# Fitting a minibinder to an LPD7 domain-containing protein

The starting design is a 75-residue minibinder that lays a helix, a loop and a short strand against an LPD7 domain-containing protein from Campylobacter jejuni. Every structure and binding outcome here is computed, and none is measured in an experiment.

Target: MYQNIKHDFSNYYFDKEKKEFFNRKLDFKVQDNGDSIALNSKNSQNMSEKVSLMLKMAMAKGWDLDNLNIKGSDKFKAEYYKQIAEIQKNKIKELENDLKAKEQKNNE

Starting design: PPETPEERKARQEASWAASERFMKSMGIDIVNGEPYETAEEAAERKGGPPIPTFTLEPPPPSSAAARLRRLLALL

Co-folded model of the target and the binder:
């Protein structure tokens, strides 16, 4: 039931003037440059949430997740690729479910 | 041929608009300025702009791809 609550947005603000996404509780921000997004964070804590937010932003922008230039530490890059693989796996599962539903409908 | 400055600006505007739609769809407050940080907090944070920790950037579109995108936007 509780799905995107790991990304509890109640502490998030978007500063329209600065084009910055802020999380006051976890003390990090994501600058939206239009042609890139950049995380500014003091530490590697909550790395999964930070990367997940950036990927959600990239998907909302319609960016090709298989063709992004990434910069950062090996830790962040590893988390990035882990989440990319998870996203692709979920898309394949969704397509398989759609095919199964279509096949069942046709058999009726 | 490389993307013109006008084409790049249009792409940036579209990207920022997508971010606003995303924030609104998630119920995230959109504000003007820094409502979460006082001047005292900013001074304590430290001097100088931070170096980005992690960056995502798509490659810029080619001039042909940018021309096609402009044509499709006219439809």
């Amino acid at each position: 039931m509780y799905q995107n609550i790991k990304h509890d947005f109640s502490n998030y603000y978007f500063d329209k003037e600065k084009k910055e996404f802020f999380n006051r509780k976890l003390d990090f921000k994501v600058q939206d440059n239009g042609d890139s997004i950049a995380l500014n964070s003091k530490n590697s804590q909550n790395m999964s949430e930070k990367v997940s937010l950036m990927l959600k932003m990239a998907m909302a922008k319609g960016w090709d997740l298989d063709n992004l230039n990434i910069k950062g530490s090996d830790k962040f890059k590893a988390e990035y690729y882990k989440q990319i693989a998870e996203i692709q796996k979920n898309k394949i599962k969704e397509l398989e479910n759609d095919l199964k539903a279509k096949e069942q409908k046709n058999n009726e | 041929p490389p993307e013109t400055p006008e084409e790049r600006k249009a792409r940036q505007e579209a990207s920022w608009a997508a971010s606003e739609r995303f924030m609104k769809s998630m119920g995230i407050d959109i504000v003007n300025g820094e409502p979460y940080e006082t001047a005292e907090e900013a001074a304590e944070r430290k001097g100088g702009p931070p170096i980005p920790t992690f960056t995502l950037e798509p490659p810029p579109p080619s001039s042909a791809a940018a021309r096609l995108r402009r044509l499709l936007a006219l439809l």

Residues belong to the binder unless marked as the target's. The first helix lies across target G34, M57 and K61, the loop follows target Y13 to K16, and the strand pairs with target I37, L39, N69 and K71. Each variant is made from the incumbent, the best design so far, and compared with it.

## 1. I28W/G33F

Problem: With I28W/G33F, is the binder predicted to hold the target more firmly?

Solution: No, less firmly. I28 nestles among target F9, Y12, Y13 and F21, while the G33 backbone hydrogen-bonds to target D15. The variant cannot be placed reliably, so crowding by either larger side chain is only an inference.

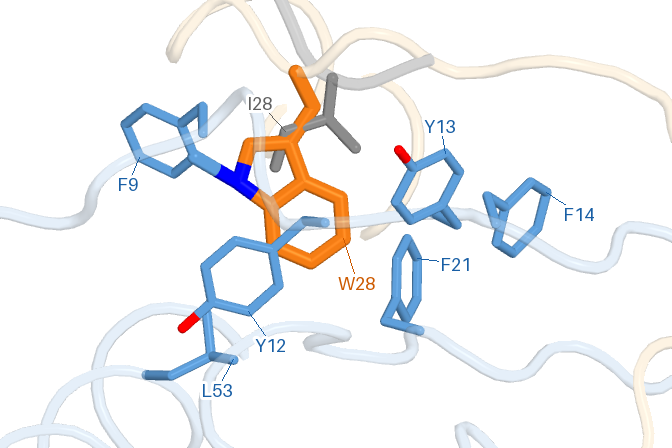
I28W, with the old side chain gray, the new one orange, and target residues including F9, Y12, Y13 and F21 blue. Dashes in these pictures mark polar contacts in a single prediction; the discussion ignores those that don't recur across predictions.

## 2. R11L/F22I

Problem: Does R11L/F22I improve on the incumbent's predicted binding?

Solution: No, it is a large step backward. R11 only grazes target D35, but F22 rests on target L53, K56, M57 and A60. Isoleucine may cover that helical surface poorly, though the substitutions are not separated and the new arrangement is uncertain.

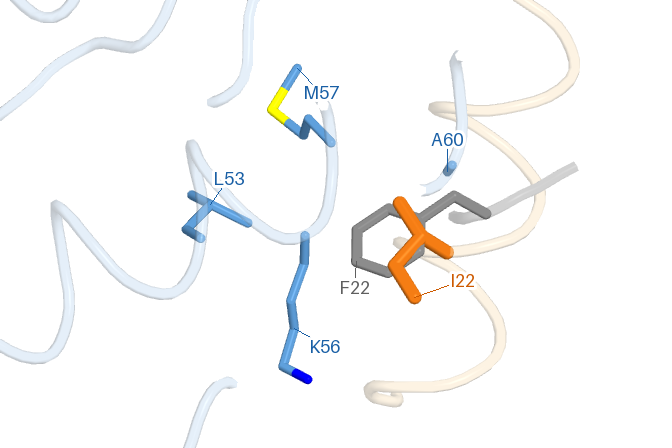
F22I beside target L53, K56, M57 and A60.

## 3. N32K/F54Y

Problem: Is N32K/F54Y expected to bind more strongly or more weakly?

Solution: Far more strongly, and it becomes the incumbent. K32 remains peripheral, though its charge may suit nearby target D15 and E17. Y54 keeps the backbone bond to target L39, but its more polar ring leaves target M54, I70 and Y80 for the loop at G72 and S73. Elsewhere, Y36 gains hydrogen bonds to target D27 and K29. Neither substitution can be credited alone.

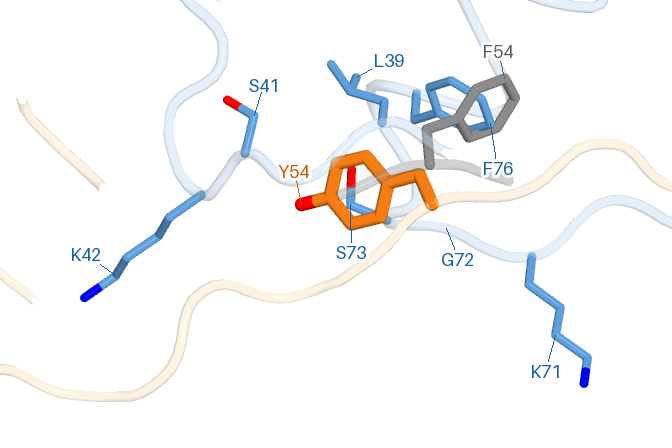
F54Y near target L39, G72, S73 and F76.

## 4. R8H/S15H

Problem: Is R8H/S15H modelled as a poorer binder than the incumbent?

Solution: Yes, poorer. Position 8 skims target D35 either way. H15 reaches target D35 and W63 but lacks serine's side-chain hydrogen bonds to target G34 and K61, a plausible cost.

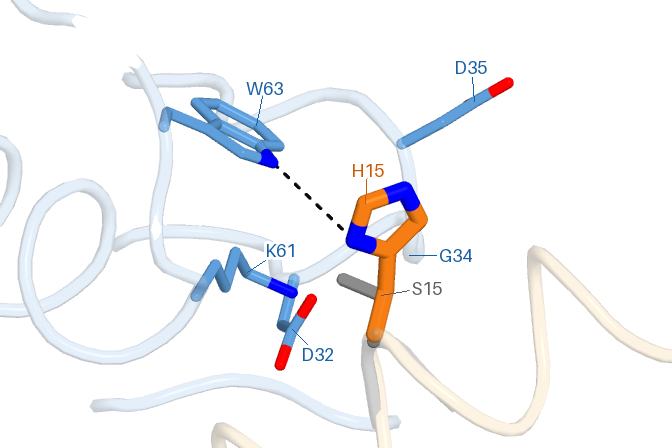
S15H near target G34, D35, K61 and W63.

## 5. M26L

Problem: Should M26L go forward for affinity maturation?

Solution: It is optional, since predicted binding seems unaffected. Both hydrophobic side chains lean on target F9, and the incumbent keeps methionine.

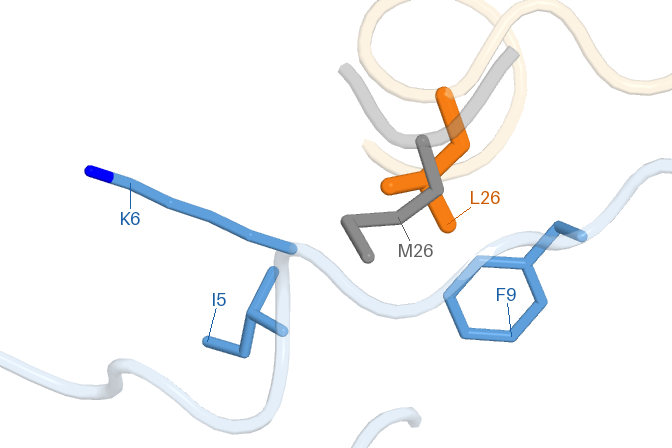
M26L beside target I5, K6 and F9.

## 6. D29P/E40D

Problem: Would D29P/E40D tighten the computed grip?

Solution: No, it is about as firm, and neither is kept. P29 preserves packing on target Y13 and the backbone bond to target F14. In the second helix, the shorter D40 retains target K42 but releases target S41 and N43, suggesting those contacts are dispensable.

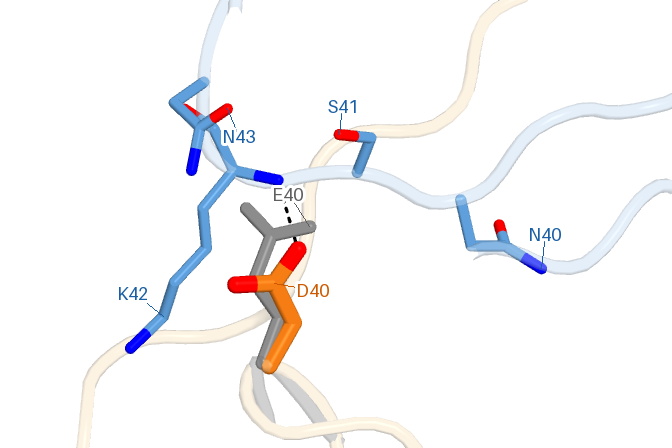
E40D near target S41, K42 and N43.

## 7. S19A/D29P

Problem: Is S19A/D29P a predicted improvement?

Solution: No, it is on par, so the incumbent stays. Proline again preserves the loop contacts. Alanine loses serine's hydrogen bonds to target D32 and K61, perhaps offset by a salt bridge regained between E20 and target K16.

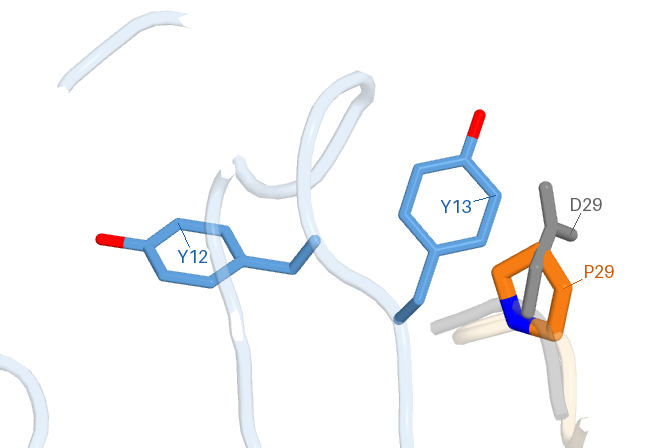
D29P beside target Y12 and Y13.

## 8. Y36F

Problem: Is Y36F computed to be a stronger or weaker binder?

Solution: Neither, and tyrosine stays. Removing the hydroxyl costs hydrogen bonds to target N23 and D27, but the ring still lies against target F22, R24 and K29. Packing appears to matter more here than those bonds.

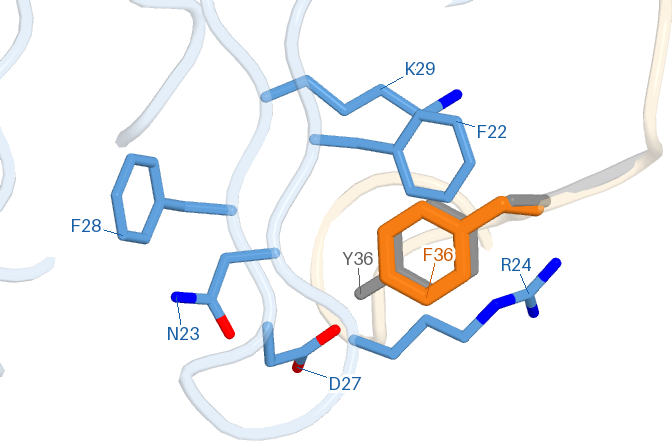
Y36F among target F22, R24, D27 and K29.

## 9. T53M/P58Y

Problem: Does T53M/P58Y make a poorer predicted binder?

Solution: Yes, it does. M53 replaces a hydrogen bond to target N40 with packing, while Y58 adds contacts with target D35, D64 and N67. Elsewhere, Q12, V31 and E34 lose hydrogen bonds. Those losses, or giving up proline's rigidity, may outweigh the gains.

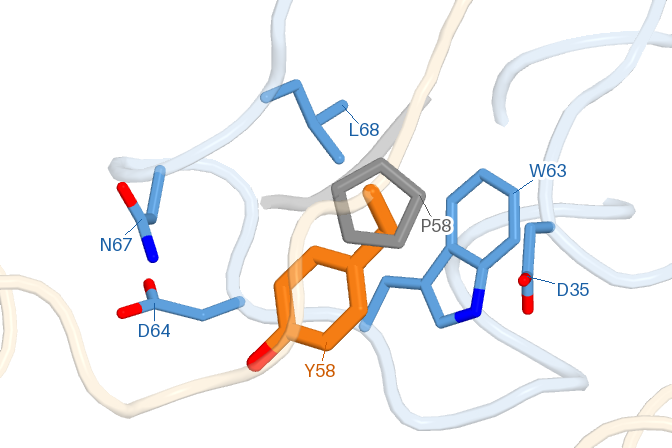
P58Y near target D35, W63, D64, N67 and L68.

## 10. Q12I/D29P

Problem: Does Q12I/D29P belong in an affinity-maturation round?

Solution: Yes, it seems to boost predicted binding, and both substitutions join the incumbent. I12 gives up a hydrogen bond to target N33 and lies against target G34 and D35. P29 keeps aspartate's contacts. Its earlier neutral pairings hint that isoleucine's packing helps, but Q12I is not tested alone.

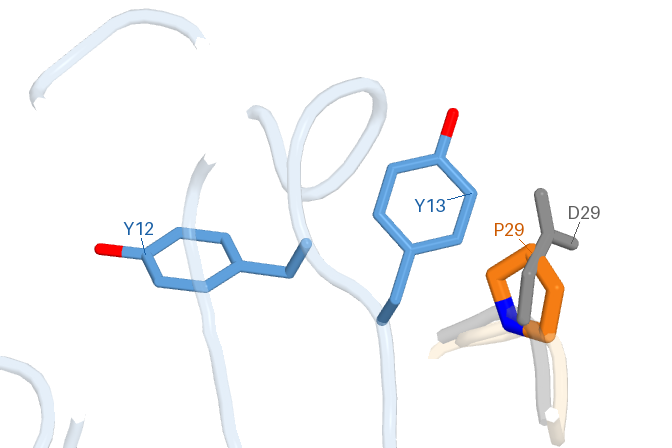
D29P next to target Y12 and Y13.

## 11. I12E/M26I

Problem: Would the binder be expected to hold on more firmly with I12E/M26I?

Solution: No, less firmly. E12 loses isoleucine's packing and brings a negative charge close to target D35, which probably repels it. I26 still touches target F9, although its branching may suit the helix less well.

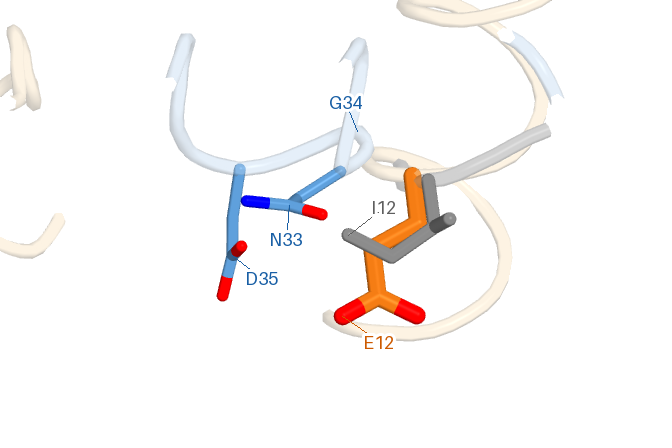
I12E beside target N33, G34 and D35.

## 12. Y36E/T55I

Problem: Is Y36E/T55I an advance in modelled binding?

Solution: No, it is a major setback. E36 makes no lasting contact where the ring covered target F22, R24 and K29. I55 keeps the backbone bond to target K71 but leaves target A38. Since phenylalanine is tolerated at 36, losing the ring is a likely cause, though T55I may contribute.

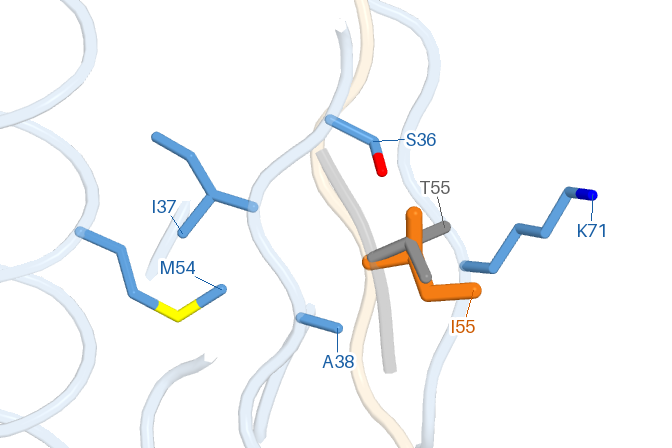
T55I near target I37, A38 and K71.

## 13. E57M

Problem: Does E57M strengthen or weaken predicted binding?

Solution: Neither, so glutamate remains. Methionine adds contact with target D35 while keeping the packing on target S36 and the backbone bond to target N69. This position probably works mainly through its backbone.

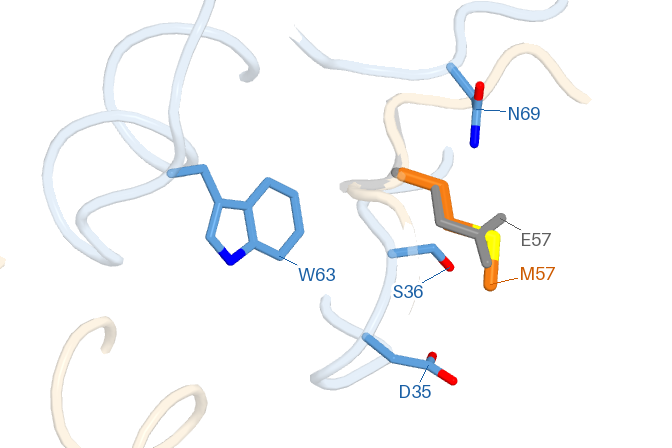
E57M near target D35, S36 and N69.

## 14. R11L/E34D

Problem: Is R11L/E34D expected to bind more poorly than the incumbent?

Solution: Yes, more poorly. L11 loses a glancing contact with target D35, and D34 shifts its salt bridge from target R24 to target K29. V31 and G33 also let go of target D15, suggesting a disturbed loop. R11L appears in variant 2 as well, so either substitution could be responsible.

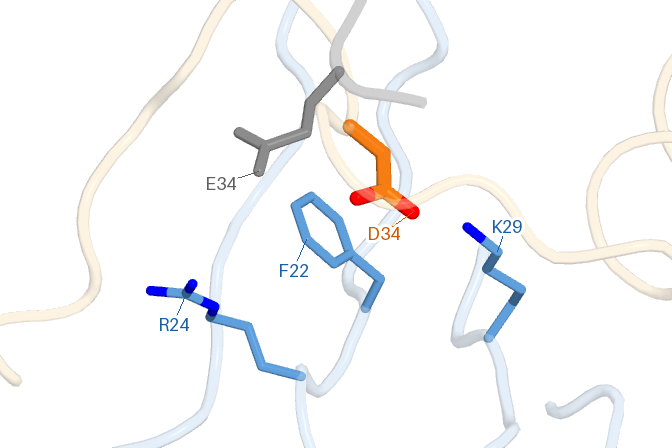
E34D among target F22, R24 and K29.

## 15. E34S/E41R

Problem: Is E34S/E41R worth taking into affinity maturation?

Solution: It is optional: computed binding looks unchanged, and the incumbent stands. The salt bridges to target R24 and K29 disappear, while S34 touches target F22 and bonds through its backbone to target D15 and K18. These new contacts may compensate.

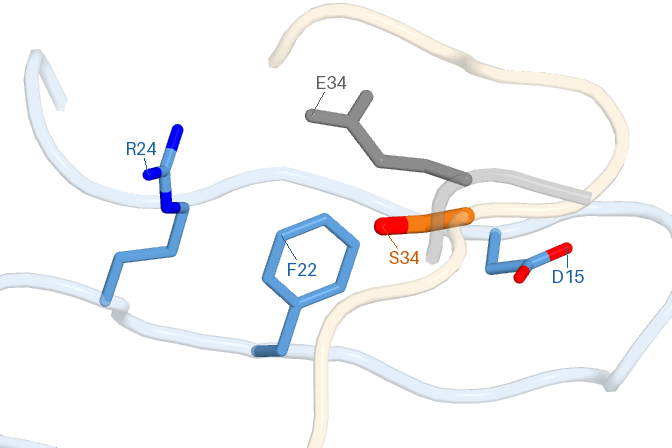
E34S near target D15, F22 and R24.

## 16. P29E

Problem: Would P29E give a firmer predicted hold?

Solution: No, about the same, and proline stays. Packing on target Y13 and the backbone bond to target F14 persist, suggesting that side-chain identity matters little here.

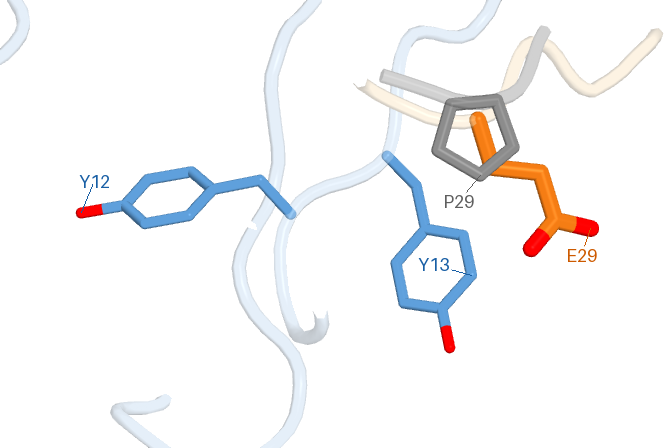
P29E beside target Y12 and Y13.

## 17. M23A

Problem: Does M23A improve on the incumbent's computed binding?

Solution: Yes, and it is carried forward. Alanine still touches target F14 and F21, while S19 and E20 now meet target F14, and W16 meets target D32. The smaller side chain may let the helix settle closer, although binder F22 loses contact with target L53.

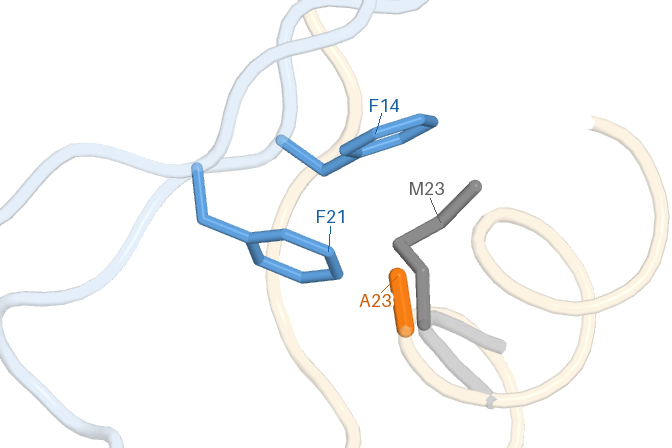
M23A against target F14 and F21.

## What the target wants

The best design carries Q12I/M23A/D29P/N32K/F54Y. It is predicted to bind far better than the start, with a confidently modelled interface.

Final design: PPETPEERKARIEASWAASERFAKSMGIPIVKGEPYETAEEAAERKGGPPIPTYTLEPPPPSSAAARLRRLLALL

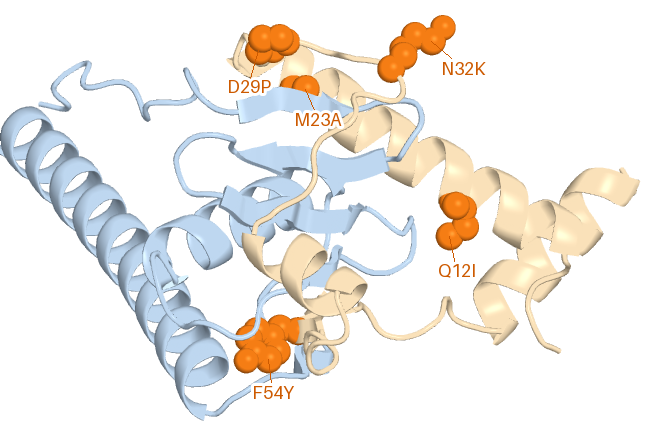
The final complex, with the target pale blue, the binder pale orange and the substituted side chains as orange spheres.

Along the first helix, the predictions favor isoleucine at 12, a small hydrogen-bonding serine at 15, an aromatic ring at 22 and alanine at 23. In the loop, they favor isoleucine at 28, glycine at 33 and either tyrosine or phenylalanine at 36. Around the strand, they favor intact backbone pairing, T53, T55 and P58, along with Y54 in combination with the loop's K32. Only the gain from M23A is isolated, so preferences drawn from paired substitutions remain tentative.

Positions 29 and 57 tolerate quite different side chains, and 26 accepts leucine. The predictions argue against added bulk at 15, 28 and 33, a negative charge at 12 beside target D35, and removing the rings at binder positions 22 and 36.